# A nanobody against an acyl carrier protein, swap by swap

The target is an acyl carrier protein from Streptomycetaceae.

Target sequence: MTDTDHEALIRLVCQVVRLMAPQQPRAVRPADRLVGDLGFHSLALVEMSFTLEGLFSLDEMAMEDARRIVRVQDIADLVREAIEEGAGQMPSDDDLSDLAERYGTVWEPVS

Starting nanobody, numbered sequentially along its chain: QVQLQESGGGLVQAGGSLRLSCAAAGRTSDIVAVGWFRQAPGKEREFVGTMVWPGDITYYADSVKGRFIISRDNAKNTVYLQMNSLKPEDTAVYYCAALTKPPGTFLPEPYWGQGTQVTVSS

Every structure and binding outcome here was predicted by computation, and nothing was measured.

## 1. A97→V

The swap A97→V was favored by the calculation. Position 97, at the base of the binder's CDR3, only grazed the target's L43 as either alanine or valine. The visible change came in CDR2, where the binder's T50 went from simply resting against the target's S42 to hydrogen bonding with it and with the backbone of L43. The larger, branched valine may have helped indirectly by adjusting how the binder sat. This mutant became the running best.

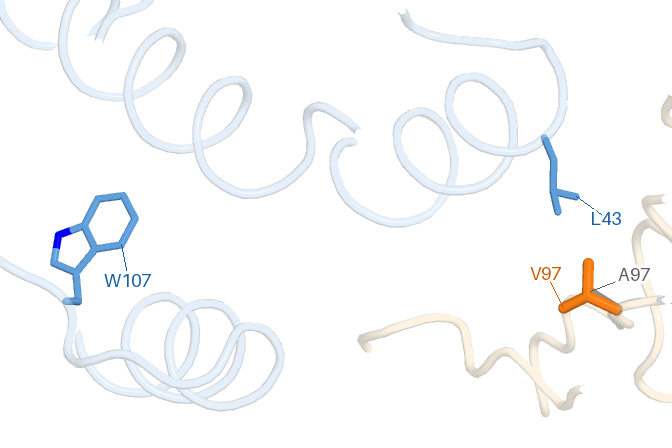
A97→V beside the target's L43 and W107, with the old side chain in gray, the new one in orange and target residues in blue. Throughout, dashed lines are the polar contacts of just the one model drawn; only those that persist from model to model count as bonds in the text.

## 2. P54→E + P110→Y

Computed binding went up with P54→E + P110→Y. In CDR3, the binder's P110 had only brushed the target's R102, whereas Y110 lay against the target's L43 and E47 and hydrogen bonded to E47. Tyrosine suits such a mixed surface, offering a ring to the leucine and a hydroxyl to the carboxylate. The binder's F106 also picked up the target's T51 and L99, while its V52 lost the target's V46.

Position 54, in CDR2, had no lasting contact before or after. That makes the tyrosine the likelier contributor, but the swaps were not tested separately. Both were carried into the running best.

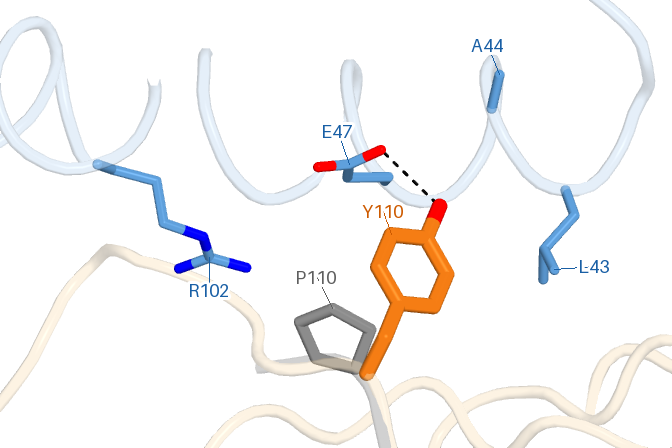
P110→Y with the target's L43, A44, E47 and R102.

## 3. T50→K

T50→K was strongly disfavored by the calculation. In the running best, this CDR2 threonine hydrogen bonded to the target's S42 and the backbone of L43, and nestled against L43 as well. The lysine mutant yielded no reliable model of the complex, so its contacts could not be read. A long, charged chain probably could not fit where a short hydroxyl-bearing one had sat so close to the target backbone. T50 was kept.

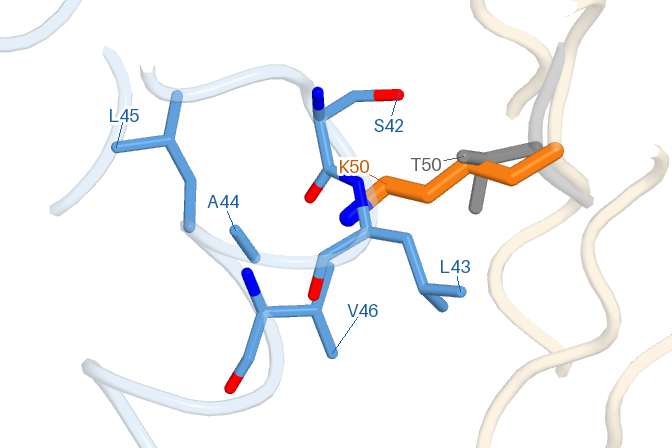
T50→K, laid onto the earlier design's pose, with the target's S42, L43, A44, L45 and V46.

## 4. K101→Q

K101→Q left computed binding essentially unchanged. The binder's K101, in CDR3, leaned on the target's F50, and glutamine did the same. Both have methylene groups that can lie against an aromatic ring, so the positive charge appeared dispensable. With nothing gained, the running best retained lysine.

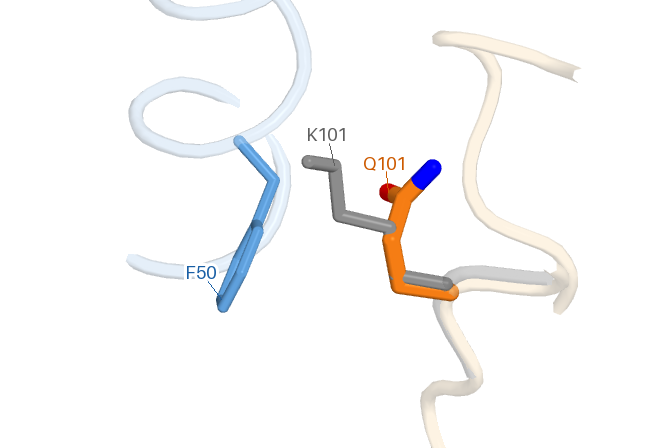
K101→Q next to the target's F50.

## 5. A33→T

The predicted effect of A33→T was strongly negative. The binder's A33, in CDR1, had lightly touched the target's L43 and V46. Threonine pressed more firmly against V46, but the binder's T50 lost its hydrogen bonds to the target's S42 and L43 backbone and was left merely resting on S42. The added bulk plausibly nudged this part of the interface out of register, so a closer contact in one place cost polar contacts nearby. Alanine stayed.

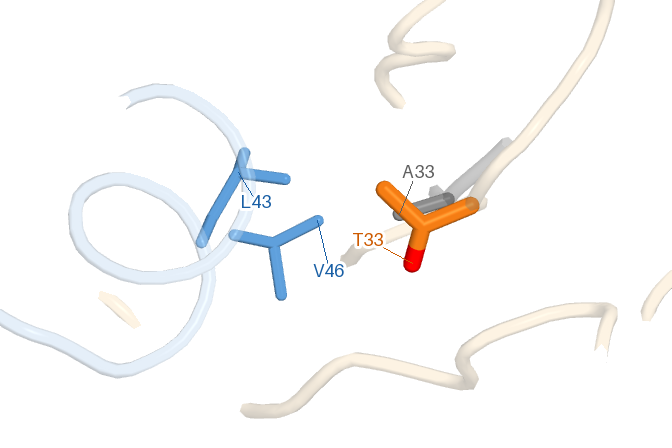
A33→T with the target's L43 and V46.

## 6. L107→Q

The L107→Q mutant underperformed in silico. The binder's CDR3 leucine had fitted against D98, L99 and R102 on a target helix. Glutamine only skimmed D98 and R102, and the neighboring binder residue F106 lost D98. Although two of those target residues are charged, the patch seemed to prefer a nonpolar partner that could cover the target's L99 and the carbon stems around it. The swap was dropped.

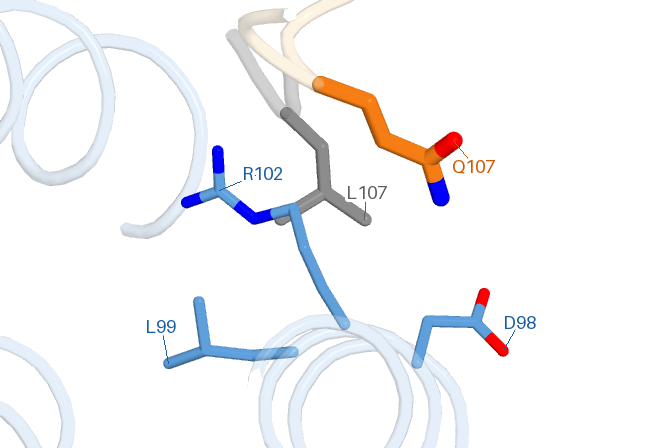
L107→Q with the target's D98, L99 and R102.

## 7. L99→F

Computed binding went down sharply with L99→F. The binder's L99, in CDR3, had sat against the target's L43, V46 and E47, which lie close together on one helix. Phenylalanine kept V46 and E47 and reached F50, but gave up L43. Farther along the loop, the binder's F106 lost the target's D98, and its P108 lost T51. Both side chains are hydrophobic, so the trouble was probably shape, with a broad, flat ring unsettling a site that leucine fitted. The running best stood.

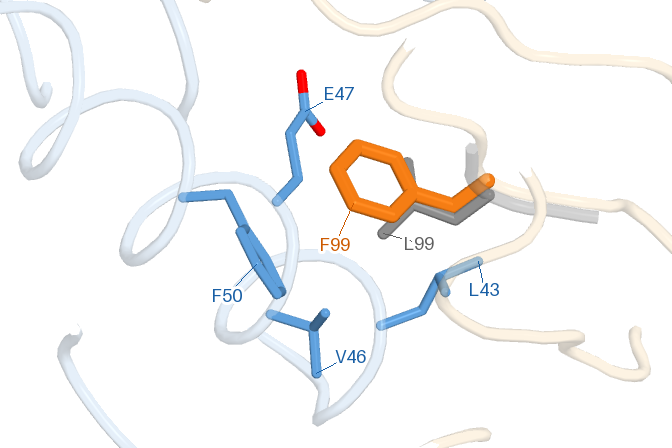
The binder's L99→F with the target's L43, V46, E47 and F50.

## 8. K101→R

K101→R performed about as well as the running best in silico. Arginine preserved the contact with the target's F50 and added a salt bridge to the target's E53. Such pairs often yield little when exposed, because water already satisfies both charges, and that may have been the case here. As with glutamine, a flexible chain against F50 seemed sufficient. The swap was not adopted.

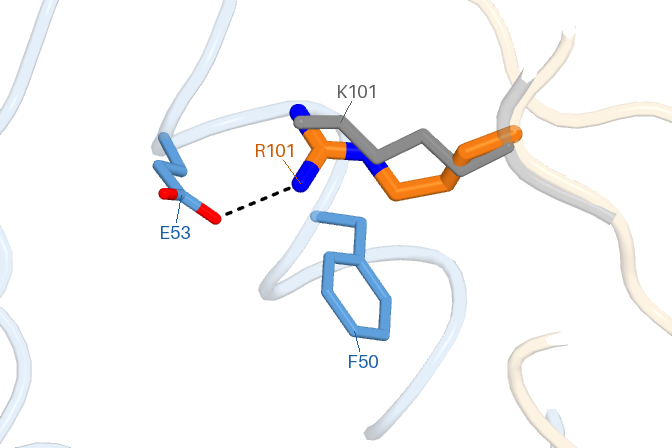
K101→R with the target's F50 and E53.

## 9. L99→A

L99→A was expected to hurt binding badly. No trustworthy pose emerged for this mutant, but a methyl group could hardly replace the leucine's cover of the target's L43, V46 and E47. Together with the phenylalanine mutant, this suggested that the binder's position 99 needed a close match in size and shape, tolerating neither a stub nor a ring. Leucine remained.

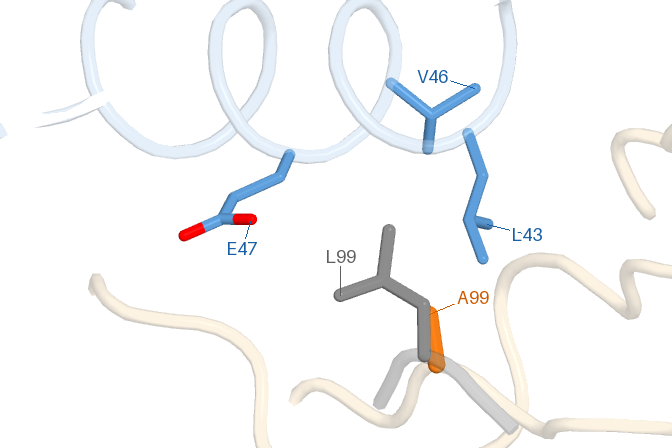
The binder's L99→A with the target's L43, V46 and E47.

## 10. E109→T

The predicted effect of E109→T was neutral. The binder's E109, in CDR3, had formed a salt bridge with the target's R102 in the starting design, but in the running best it made only a glancing contact. Threonine did likewise, so there was apparently little to lose by removing the charge. The binder's F106 slipped off the target's L99 without evident cost. E109 was left in place.

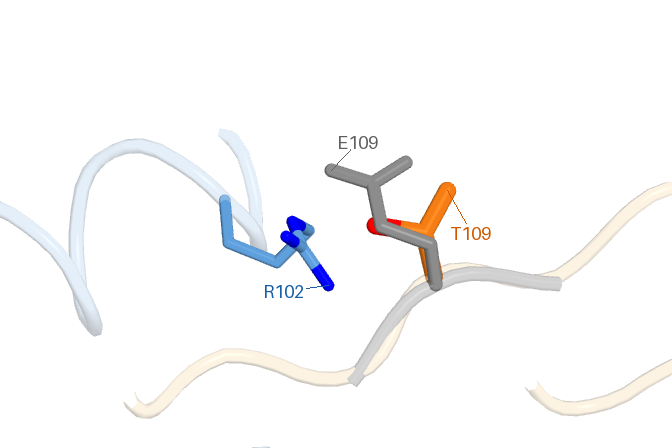
E109→T near the target's R102.

## 11. Y59→L

The calculation neither favored nor disfavored Y59→L. The binder's Y59, in CDR2, rested against the target's S42, and leucine took over that contact. Neither the aromatic ring nor its hydroxyl seemed essential when another sizable nonpolar group was available. The running best kept tyrosine.

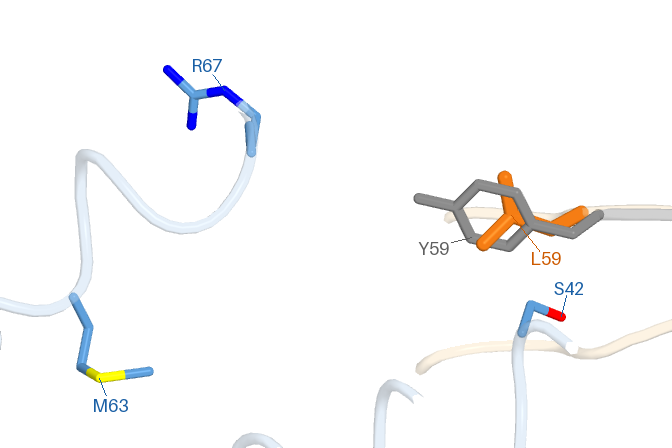
Y59→L with the target's S42, M63 and R67.

## 12. G35→V + V52→M

G35→V + V52→M underperformed by a wide margin in silico. The binder's G35, in CDR1, had just reached the target's L43, while valine made no consistent contact. In CDR2, V52 had been lying against the target's M63, and methionine met F50 instead.

The wider interface shifted too. The binder's framework residues F37 and F47 both lost the target's H41, with F47 moving onto S42, and the binder's A33 met the target's F50. The binder's T50 lost its hydrogen bond to S42, and its E54 came near the target's E60, a repulsive pairing. Added bulk probably displaced the binder, though the blame could not be assigned to either swap alone. Both were discarded.

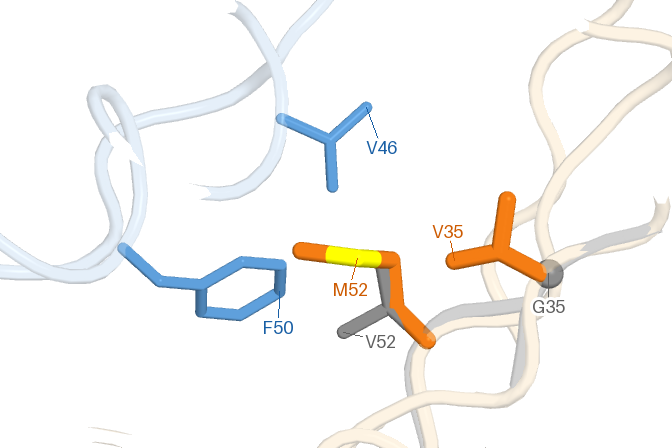
G35→V + V52→M, with the old binder laid onto the new pose and the target's V46 and F50 drawn.

## 13. K101→W

For K101→W, computed binding went down. Tryptophan contacted the target's F50 and E53, but the binder's F106 lost the target's T51 and L99. Since lysine, glutamine and arginine had been interchangeable here, the rigid, bulky indole may have been harder for CDR3 to accommodate than a flexible chain. Offering an aromatic partner to F50 was not enough, and K101 stayed.

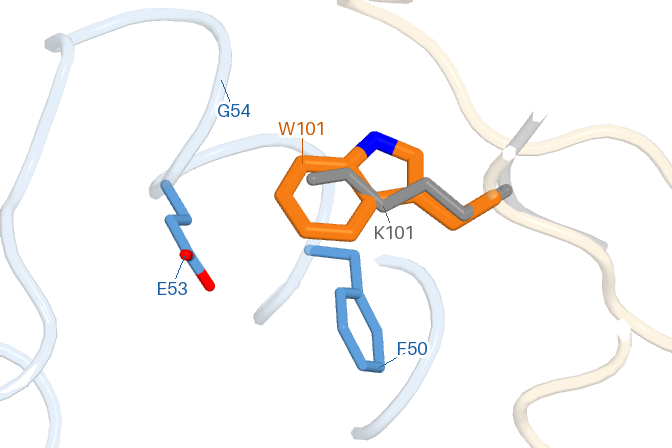
K101→W with the target's F50, E53 and G54.

## 14. Y59→N + Y110→W

The pair Y59→N + Y110→W was disfavored by the calculation. Locally, little changed: the binder's N59 still touched the target's S42, and W110 reproduced tyrosine's contacts with the target's L43 and E47, hydrogen bond included. However, the binder's T50 traded its hydrogen bonds to S42 and the L43 backbone for simple contact with S42, and F106 lost the target's L99. Either a smaller polar residue at 59 or a larger ring at 110 could have disturbed the fit. Neither was carried forward.

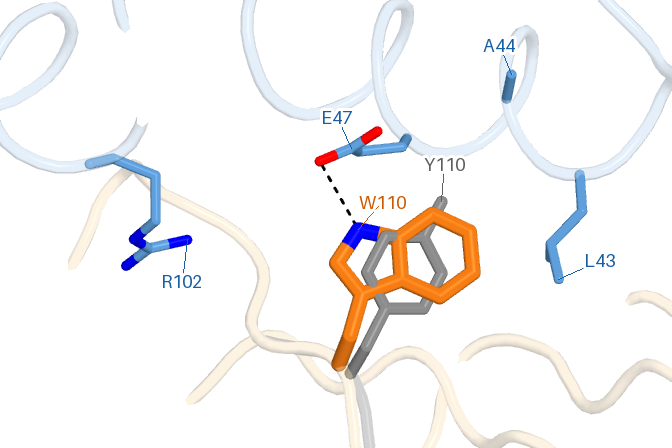
Y110→W with the target's L43, A44, E47 and R102.

## 15. Y110→M

Y110→M made no real difference to computed binding. Methionine covered the target's L43 and E47 without tyrosine's hydrogen bond, and the binder's V97 settled more closely against L43. Meanwhile the binder's F106 lost the target's T51 and L99, and its P108 lost E47. The even result suggested that covering this surface mattered more than the hydrogen bond, although gains and losses may also have cancelled. Y110 was retained.

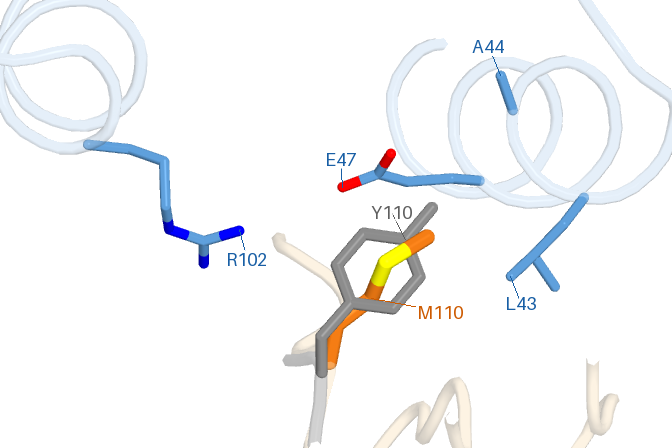
Y110→M with the target's L43, A44, E47 and R102.

## 16. Y59→Q

Y59→Q was expected to hurt binding. Glutamine kept the contact with the target's S42 and even added a hydrogen bond to it, so the contacts did not explain the decline. Leucine had been tolerated at this binder position, whereas both mutants carrying an amide here underperformed, albeit asparagine came with a second swap. One reading is that nonpolar bulk was worth more than a hydrogen bond that water could equally supply. The running best was unchanged.

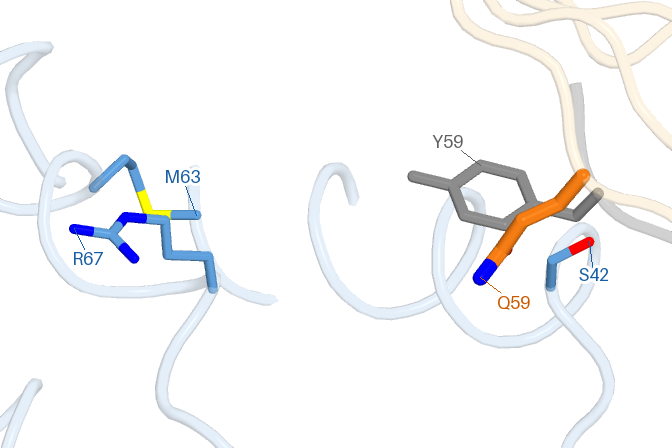
Y59→Q with the target's S42, M63 and R67.

## 17. P108→M

The P108→M mutant outperformed the running best in silico. The binder's P108, in CDR3, had lain against the target's E47 and T51, with a backbone hydrogen bond to the target's R102. Methionine kept that bond and the E47 contact, but reached F50 in place of T51. The binder's F106 lost the target's D98. A long, pliable, nonpolar side chain can mold itself to a phenyl ring, which may explain the gain. This mutant became the running best.

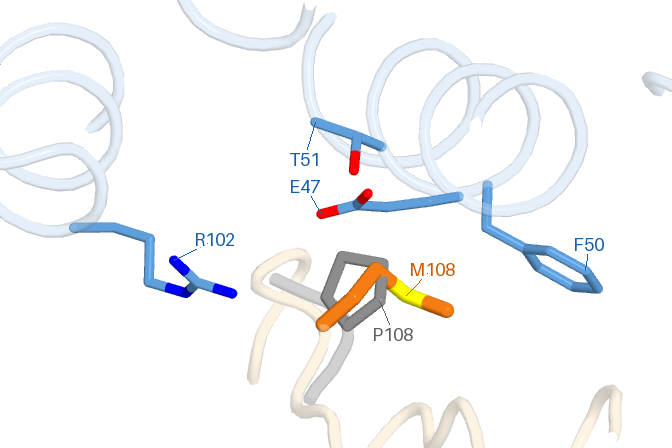
P108→M with the target's E47, F50, T51 and R102.

## The resulting design

The best design overall carried P54→E + A97→V + P108→M + P110→Y. Its computed binding was far better than that of the starting nanobody, and its interface was predicted with confidence.

Final sequence: QVQLQESGGGLVQAGGSLRLSCAAAGRTSDIVAVGWFRQAPGKEREFVGTMVWEGDITYYADSVKGRFIISRDNAKNTVYLQMNSLKPEDTAVYYCVALTKPPGTFLMEYYWGQGTQVTVSS

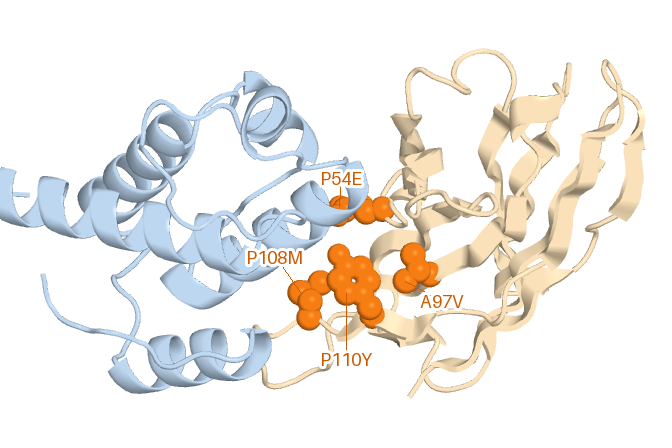
The whole final complex, with the target in pale blue, the binder in pale orange and the side chains that differ from the start as orange spheres.

## What the predictions favor against this target

The predictions favored nonpolar cover of the target helix bearing L43, V46, E47 and F50, supplied mostly by CDR3. The binder's position 99 called for leucine, with both alanine and phenylalanine strongly disfavored. Methionine at 108 was preferred to proline, tyrosine or methionine served at 110, and valine was preferred to alanine at 97. The binder's F106 and L107 extended the interface to the target helix carrying D95, L99 and R102, and position 107 did better as leucine than as polar glutamine.

Around the target's H41, S42 and L43, the favored arrangement had the binder's T50 hydrogen bonding to S42 and the L43 backbone, framework residues F37 and F47 against H41, and tyrosine or leucine at 59. Position 101 accepted a flexible lysine, glutamine or arginine beside the target's F50, and the charge at the binder's position 109 was dispensable.

The calculations argued against lysine at the binder's position 50, threonine at 33, enlarging 35 and 52 together, tryptophan at 101 and glutamine at 59. An added salt bridge or hydrogen bond did not by itself raise computed binding, and the favored designs combined well-fitted nonpolar side chains with intact hydrogen bonds from the binder's T50.